Biochemist: The target is an SMI1/KNR4 family protein from Acinetobacter: MPFPLDEKFITAAEQQLGFTFPKKYKAKMQIENGGEFGISFSDEYEDGDDIEPWWLFSFQDTSDVKRTKRTMNHLIAENKTIREIEGFPENSIAIAYNHTGDYLLMRAEESLQLSEEIYLRRHEYSDFISLAANSIEDFLAQ

The starting design is a 66-residue minibinder: MSEEAEELRKEFRRLYKEAMEILREAIREAEEDDDDDGLVKLFQVRRELMKAYHEARKALEELEEQ

In silico complex, binder last:
């Protein structure tokens, strides 16, 4: 189970990335820095686009050695690699991934403020990004 | 030709999913065992696997277009 997170680590990530994260996402990540959600019931369903487990990237937490090691896969490090993918949207941050190479994104259109809305980027349709939920809270409640 | 490349792409996706599920279980076990050093290694493996998958997908898409 992921650790609670001091907001200062979110602020540090915002400064490093040059984006501001949305309020609901920051609130969620302060309670639980990362986590698994959207469990697939493969026994009852064929592989469908809407039913897949997702994992949130964590924020880097350097408050102690254990947290540093547990957050080595933080979203800044992961996004550095993800953004090298051809056609990946420029003004966006990937916040989650699944087992089939898809990502959940937050987007900043005309400002440096990342969206409350959560977007799905499917690896097979790199030109097609769709709305997955109006907020992280709504996505996690599904 | 194009159909053969599409089938290879689908098979890669299936194999990637299986590999990621195995890695997920290994990560969960390391977390339960408080094996923090193992977690660091597993996170590195996961990052490289995700990167390799996207590179392989790009190559297969180019083959499909031939």
């Amino acid at each position: 189970m992921p650790f609670p997170l001091d907001e200062k680590f979110i602020t540090a990530a915002e400064q490093q990335l040059g984006f501001t994260f949305p309020k609901k996402y920051k609130a969620k990540m302060q309670i639980e820095n990362g986590g698994e959600f959207g469990i697939s019931f493969s026994d009852e369903y064929e592989d469908g686009d809407d039913i897949e487990p997702w994992w949130l990237f964590s924020f880097q937490d350097t408050s102690d050695v254990k947290r540093t090691k547990r957050t080595m896969n933080h979203l800044i490090a992961e996004n550095k690699t993800i953004r090298e993918i051809e056609g990946f949207p420029e003004n966006s941050i990937a916040i989650a991934y699944n087992h089939t190479g898809d990502y959940l994104l937050m987007r900043a259109e005309e400002s440096l403020q990342l969206s409350e809305e959560i977007y799905l980027r499917r690896h097979e349709y790199s030109d097609f990004i769709s709305l997955a939920a109006n907020s992280i809270e709504d996505f996690l409640a599904q | 030709m194009s159909e053969e490349a599409e089938e290879l792409r689908k098979e890669f996706r299936r194999l990637y999913k299986e590999a990621m599920e195995i890695l997920r279980e290994a990560i969960r076990e390391a977390e339960e065992d408080d094996d923090d050093d193992g977690l660091v290694k597993l996170f590195q493996v996961r990052r490289e696997l995700m990167k390799a998958y996207h590179e392989a997908r790009k190559a297969l898409e180019e083959l499909e277009e031939q």

Where do they meet?

Structural biologist: All the structures and outcomes here are computed, not measured. The binder's first helix lies against target W55, Y97, H99, T100 and H123. Its acidic turn faces target K66, K69 and R70, and its second helix runs past target M72, E78, Y103 and I85.

Biochemist: What happens to affinity when M20->Q + H54->W is introduced into the binder?

Structural biologist: Predicted affinity falls sharply. Binder M20 rests against target Y97 and H99, while binder H54 hydrogen-bonds to target Y103 and the G101 backbone. This candidate cannot be placed reliably, so added polarity at 20 and excess bulk at 54 are only possible causes. The starting design remains the incumbent, our best so far.

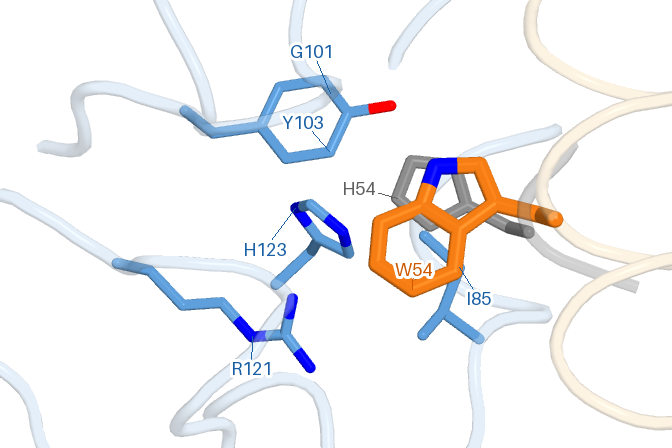
H54->W near target I85, G101 and Y103, with the old side chain gray, the new one orange and target residues blue. Dashes in these pictures mark polar contacts in a single prediction; some don't hold up in repeat predictions, and the text doesn't count them.

Biochemist: Does L39->W + R46->P confer improved recognition of the target?

Structural biologist: No, predicted recognition is far worse. In the incumbent, L39 leans on target R70, and R46 hydrogen-bonds to target Y97. No dependable arrangement emerges for the candidate. Proline may disrupt the second helix, though the bulky tryptophan could also contribute.

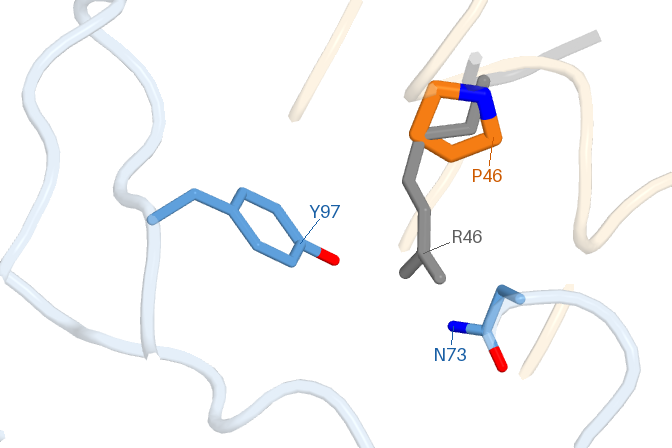
R46->P laid onto the earlier design's pose, beside target N73 and Y97.

Biochemist: What verdict would you give E31->M + Y53->W?

Structural biologist: Neutral; modelled binding is about flat. Binder position 31 only grazes the target with either residue. Tryptophan at 53 keeps tyrosine's packing and hydrogen bonding with target H123, suggesting that one polar aromatic can stand in for the other.

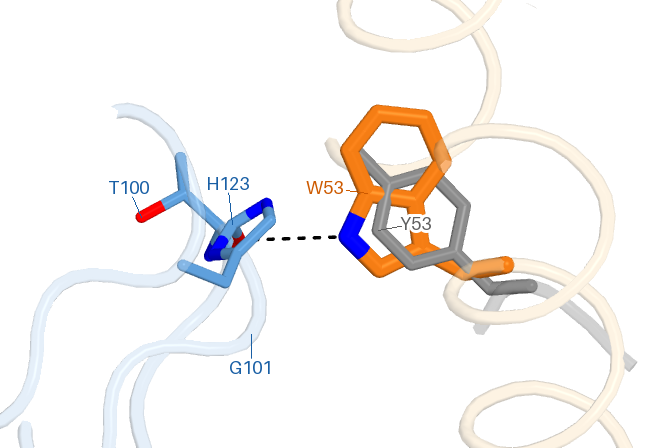
Y53->W beside target T100, G101 and H123.

Biochemist: What happens to binding if we go with R13->Y + Y53->E?

Structural biologist: It is predicted to improve, and this candidate becomes the incumbent. Binder Y13 gives up arginine's salt bridge to target E124 but still lies against T100 and H123. Binder E53 loses the hydrogen bond to target H123 and only brushes it. A ring may suit position 13 better, but I cannot separate the two substitutions.

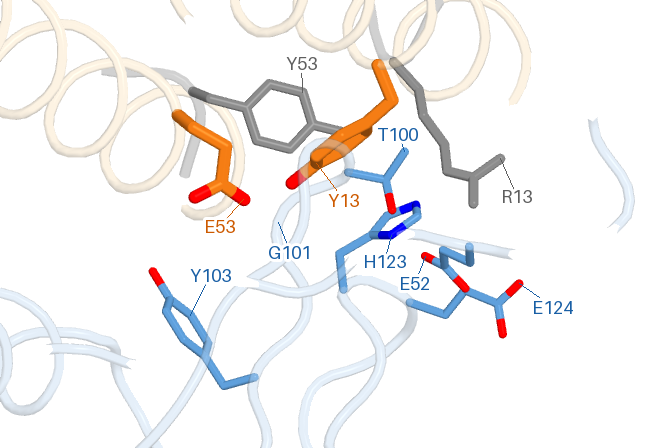
R13->Y + Y53->E with target T100, H123 and E124.

Biochemist: How does affinity respond to E53->F + E64->L?

Structural biologist: Computed affinity falls steeply. Binder F53, like the glutamate, only skims target G101 and H123, and position 64 has no lasting contact either way. Elsewhere, binder Y13 loses its packing with target T100, and binder F43 with target M72, but other contacts form. These shifts don't readily explain so large a drop.

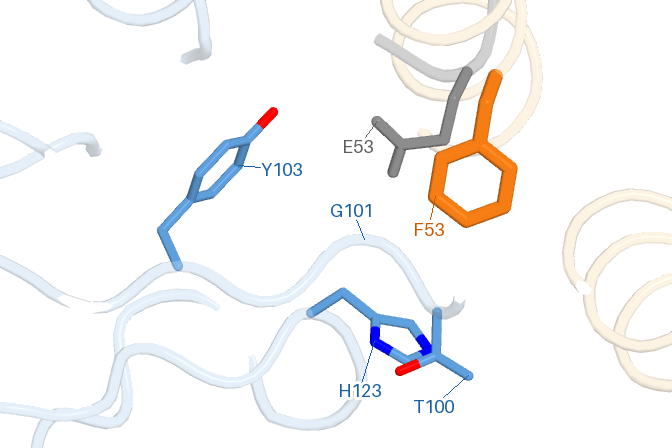
E53->F near target T100, G101, Y103 and H123.

Biochemist: Does L39->F + H54->W improve recognition?

Structural biologist: No, it worsens greatly in the prediction. The incumbent's L39 touches target R70, and its H54 nestles against target T81, I82 and I85 while hydrogen-bonding to Y103. Both candidates carrying W54 lack a trustworthy placement, which hints that tryptophan is too large there, although each has a second substitution.

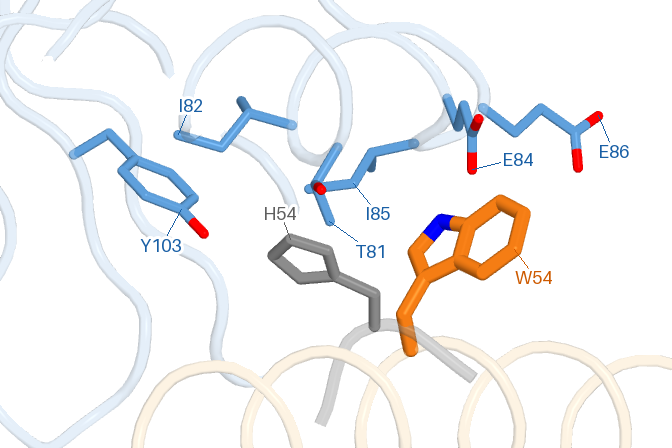
H54->W among target T81, I82, I85 and Y103.

Biochemist: What is your verdict on K17->V + R24->I?

Structural biologist: Favourable; predicted binding goes up, and both join the incumbent. Binder V17 keeps lysine's contact with target T100. Binder I24 loses arginine's salt bridge to target E36 but stays against W55 and H99. Binder Y13 also gains a hydrogen bond to the target's T100 backbone. Compact nonpolar side chains may cover this patch at less cost than flexible charged ones.

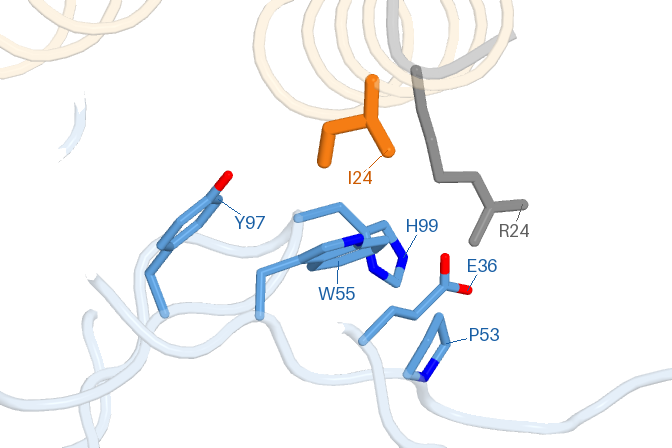
R24->I beside target E36, W55 and H99.

Biochemist: And if we go with Y16->F + F43->H?

Structural biologist: Modelled binding improves, so both are carried forward. Binder Y16 only grazes target H99 and G101, whereas F16 settles against G101. Binder H43 keeps phenylalanine's contact with target N73 but not M72, and binder R46 regains its hydrogen bond to target Y97. Shedding a hydroxyl may help the ring at 16 fit, and histidine may suit a polar neighbour; either could be responsible.

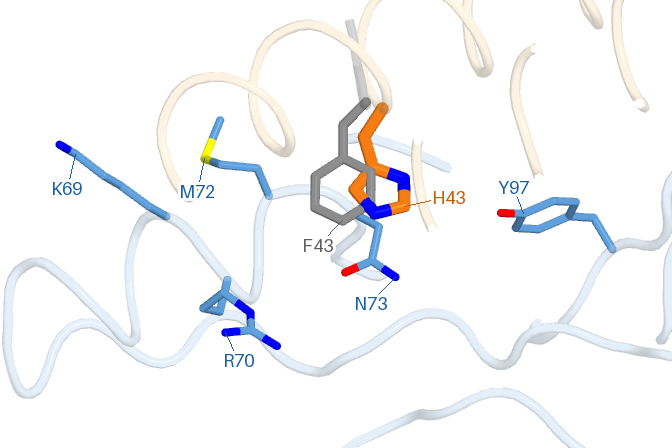
F43->H near target M72, N73 and Y97.

Biochemist: What happens to affinity with Y13->N + F16->I?

Structural biologist: It is expected to fall. Binder N13 loses tyrosine's hydrogen bond to the target's T100 backbone and hardly reaches H123. Binder I16 leaves target G101 and finds no steady partner. The smaller side chains seem unable to span the gap that the rings fill.

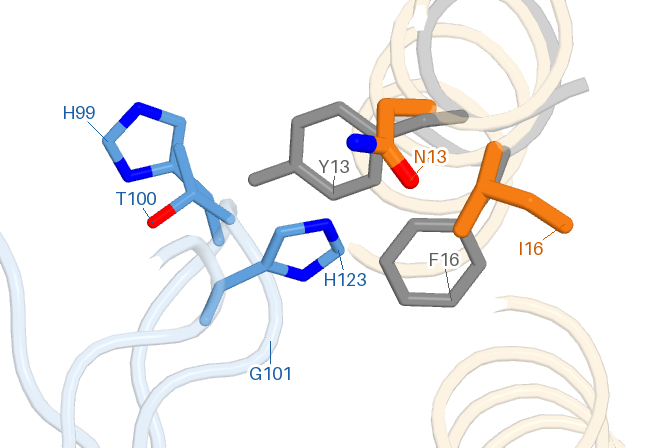
Y13->N + F16->I opposite target T100, G101 and H123.

Biochemist: Does Y13->T + H54->E confer better recognition?

Structural biologist: No; predicted recognition is essentially unaffected, and the incumbent stays. Binder T13 loses the contacts with target T100 and H123. Binder E54 keeps histidine's packing against target I85 and adds a salt bridge to R121. That charge pair might offset a loss at 13.

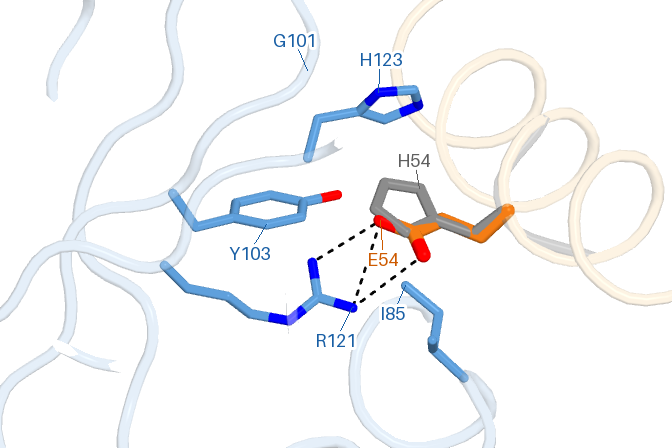
H54->E with target I85, Y103 and R121.

Biochemist: How would you judge R46->W + M50->Q?

Structural biologist: Unfavourable; computed binding goes down a long way. Binder W46 lies against target F57, E78 and Y97, but lacks arginine's salt bridge to E78 and hydrogen bond to Y97. Binder Q50 trades methionine's packing across target Y97, G101 and Y103 for a hydrogen bond to Y103. The site seems to prefer charge at 46, a nonpolar chain at 50, or both.

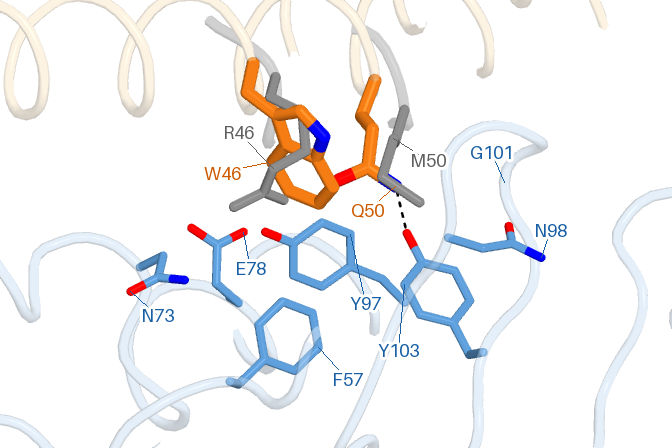
R46->W + M50->Q among target F57, E78, Y97 and Y103.

Biochemist: What happens to binding with D36->N + R46->Y?

Structural biologist: It gets much weaker in the prediction. The incumbent's D36 pairs with target K66 and R70, and its R46 with target E78. Neutral replacements cannot form those salt bridges, a plausible cause, but the candidate's position is too uncertain to describe new contacts.

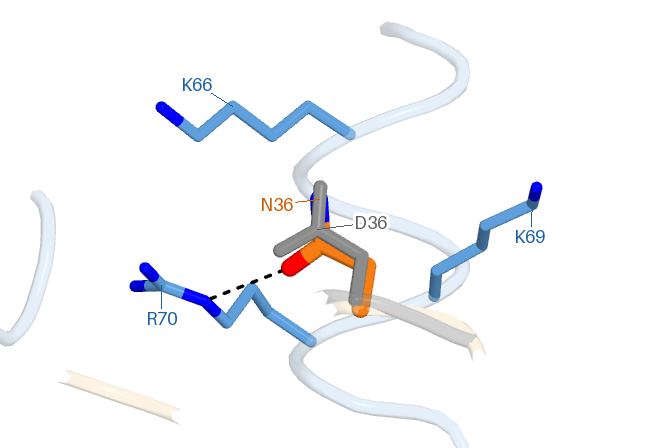
D36->N beside target K66, K69 and R70.

Biochemist: What does E21->D + D34->E do to affinity?

Structural biologist: Predicted affinity holds roughly steady, so neither is kept. Binder position 21 switches from packing against target H99 to hydrogen-bonding with it. Binder E34 retains the salt bridge to target K66 but loses the one to R70. Both substitutions preserve charge, which may matter more here than length.

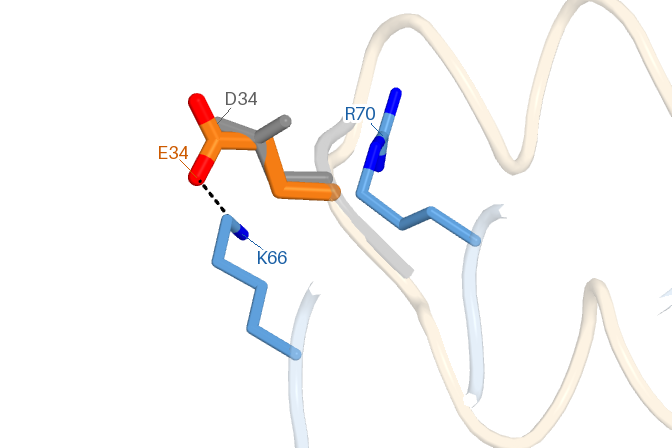
D34->E with target K66 and R70.

Biochemist: Is recognition improved by Y13->F + V40->N?

Structural biologist: No, modelled recognition worsens. Binder F13 rests on target T100 and H123, but has no hydroxyl for the backbone hydrogen bond. Binder N40 keeps valine's contact with target M72 and loses K69. Salt bridges from binder D37 to target K69 and binder R47 to target E78 also disappear. Either substitution could account for the decline.

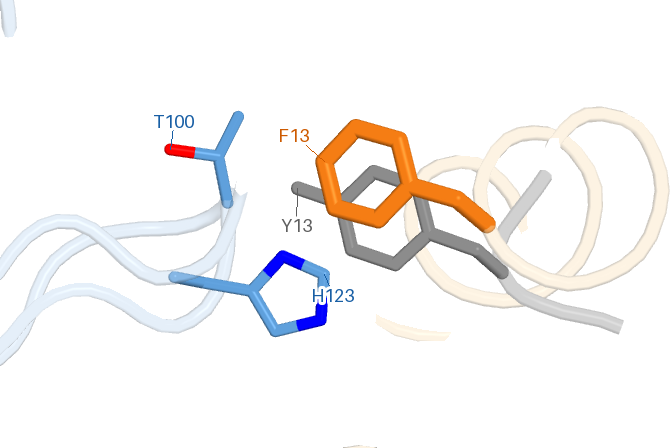
Y13->F beside target T100 and H123.

Biochemist: What verdict does V17->H + R46->Q get?

Structural biologist: Strongly unfavourable; predicted binding drops. Binder H17 touches target T100 just as valine does. Binder Q46 still lies against target Y97, but without the hydrogen bond or the E78 salt bridge. That points toward position 46, though binder Y13 also loses its hydrogen bond to target T100.

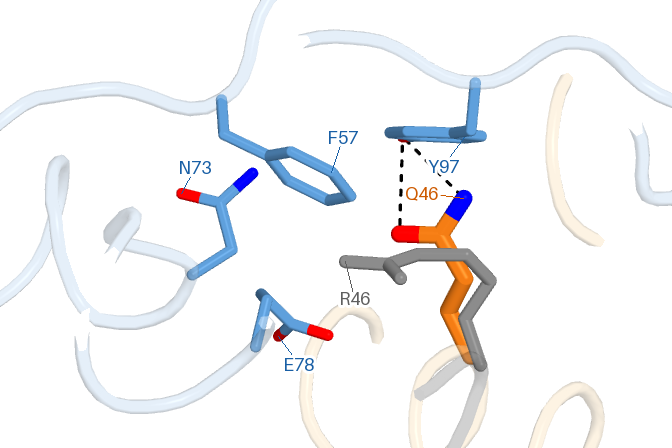
R46->Q near target F57, N73, E78 and Y97.

Biochemist: What if we go with R46->A + R47->K?

Structural biologist: Binding is expected to get far weaker. Alanine at 46 scarcely reaches target Y97. The incumbent's R47 hydrogen-bonds to the target's M72 backbone and lies along A77, E78 and T81, whereas lysine keeps only packing with E78. Both salt bridges to that glutamate vanish, so a nearby positive charge alone appears insufficient.

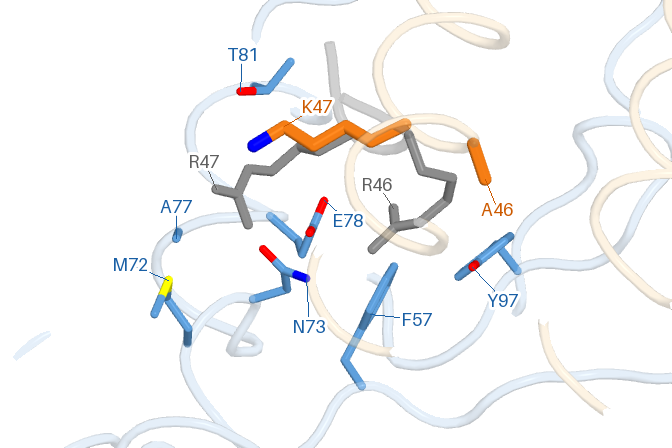
R46->A + R47->K with target M72, A77, E78, T81 and Y97.

Biochemist: What happens to affinity when R47->L + K51->I is introduced?

Structural biologist: Computed affinity falls. Binder L47 still touches target E78 and T81, and binder I51 meets target T81 and I85. However, the salt bridges to target E78 and E84 from these positions go, along with the hydrogen bond to the M72 backbone. Nonpolar contact apparently cannot replace them on this acidic helix.

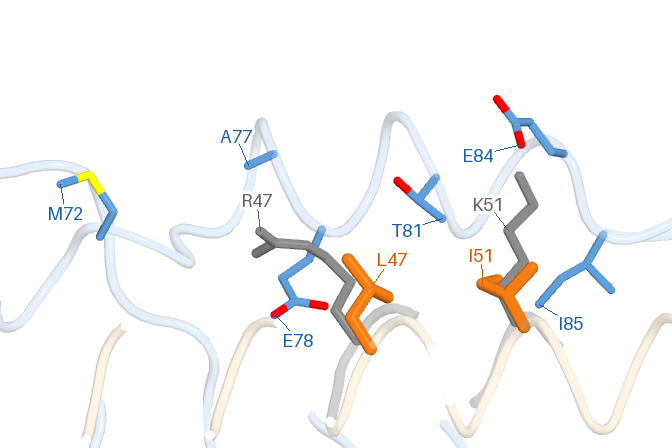
R47->L + K51->I along target E78, T81, E84 and I85.

Biochemist: Which design comes out best overall?

Structural biologist: The incumbent carrying R13->Y + Y16->F + K17->V + R24->I + F43->H + Y53->E. It is predicted to bind far better than the start, with a confidently modelled interface. Its sequence is: MSEEAEELRKEFYRLFVEAMEILIEAIREAEEDDDDDGLVKLHQVRRELMKAEHEARKALEELEEQ

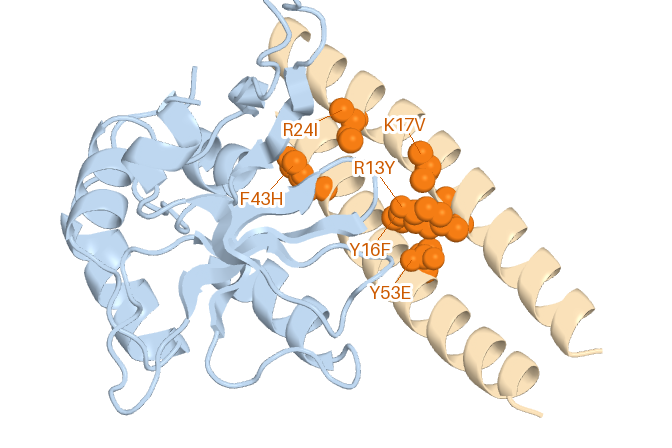
The whole final complex, with the target pale blue, the binder pale orange and side chains that differ from the start as orange spheres.

Biochemist: So what does this target want from a binder?

Structural biologist: The substitutions come in pairs, so preferences at single positions are inferences. On the binder's first helix, the predictions favor aromatic and nonpolar side chains: Y13 reaching target H123 and the T100 backbone, F16 on target G101, and V17, M20 and I24 covering target T100, Y97, H99 and W55. Around the turn, they favor keeping acids at 34, 36 and 37 opposite target K66, K69 and R70.

On the second helix, they favor arginines at 46 and 47 around target E78, lysine at 51 by target E84, and nonpolar V40 and M50 against target M72 and Y97 respectively. Binder H43 and E53 fit beside target N73 and H123.

The clearest thing to avoid is replacing binder R46, since every candidate that does so has much weaker predicted binding. The predictions also argue against tryptophan at 54 and, more tentatively, against phenylalanine at 53, shrinking both rings at 13 and 16, or making 47 and 51 nonpolar.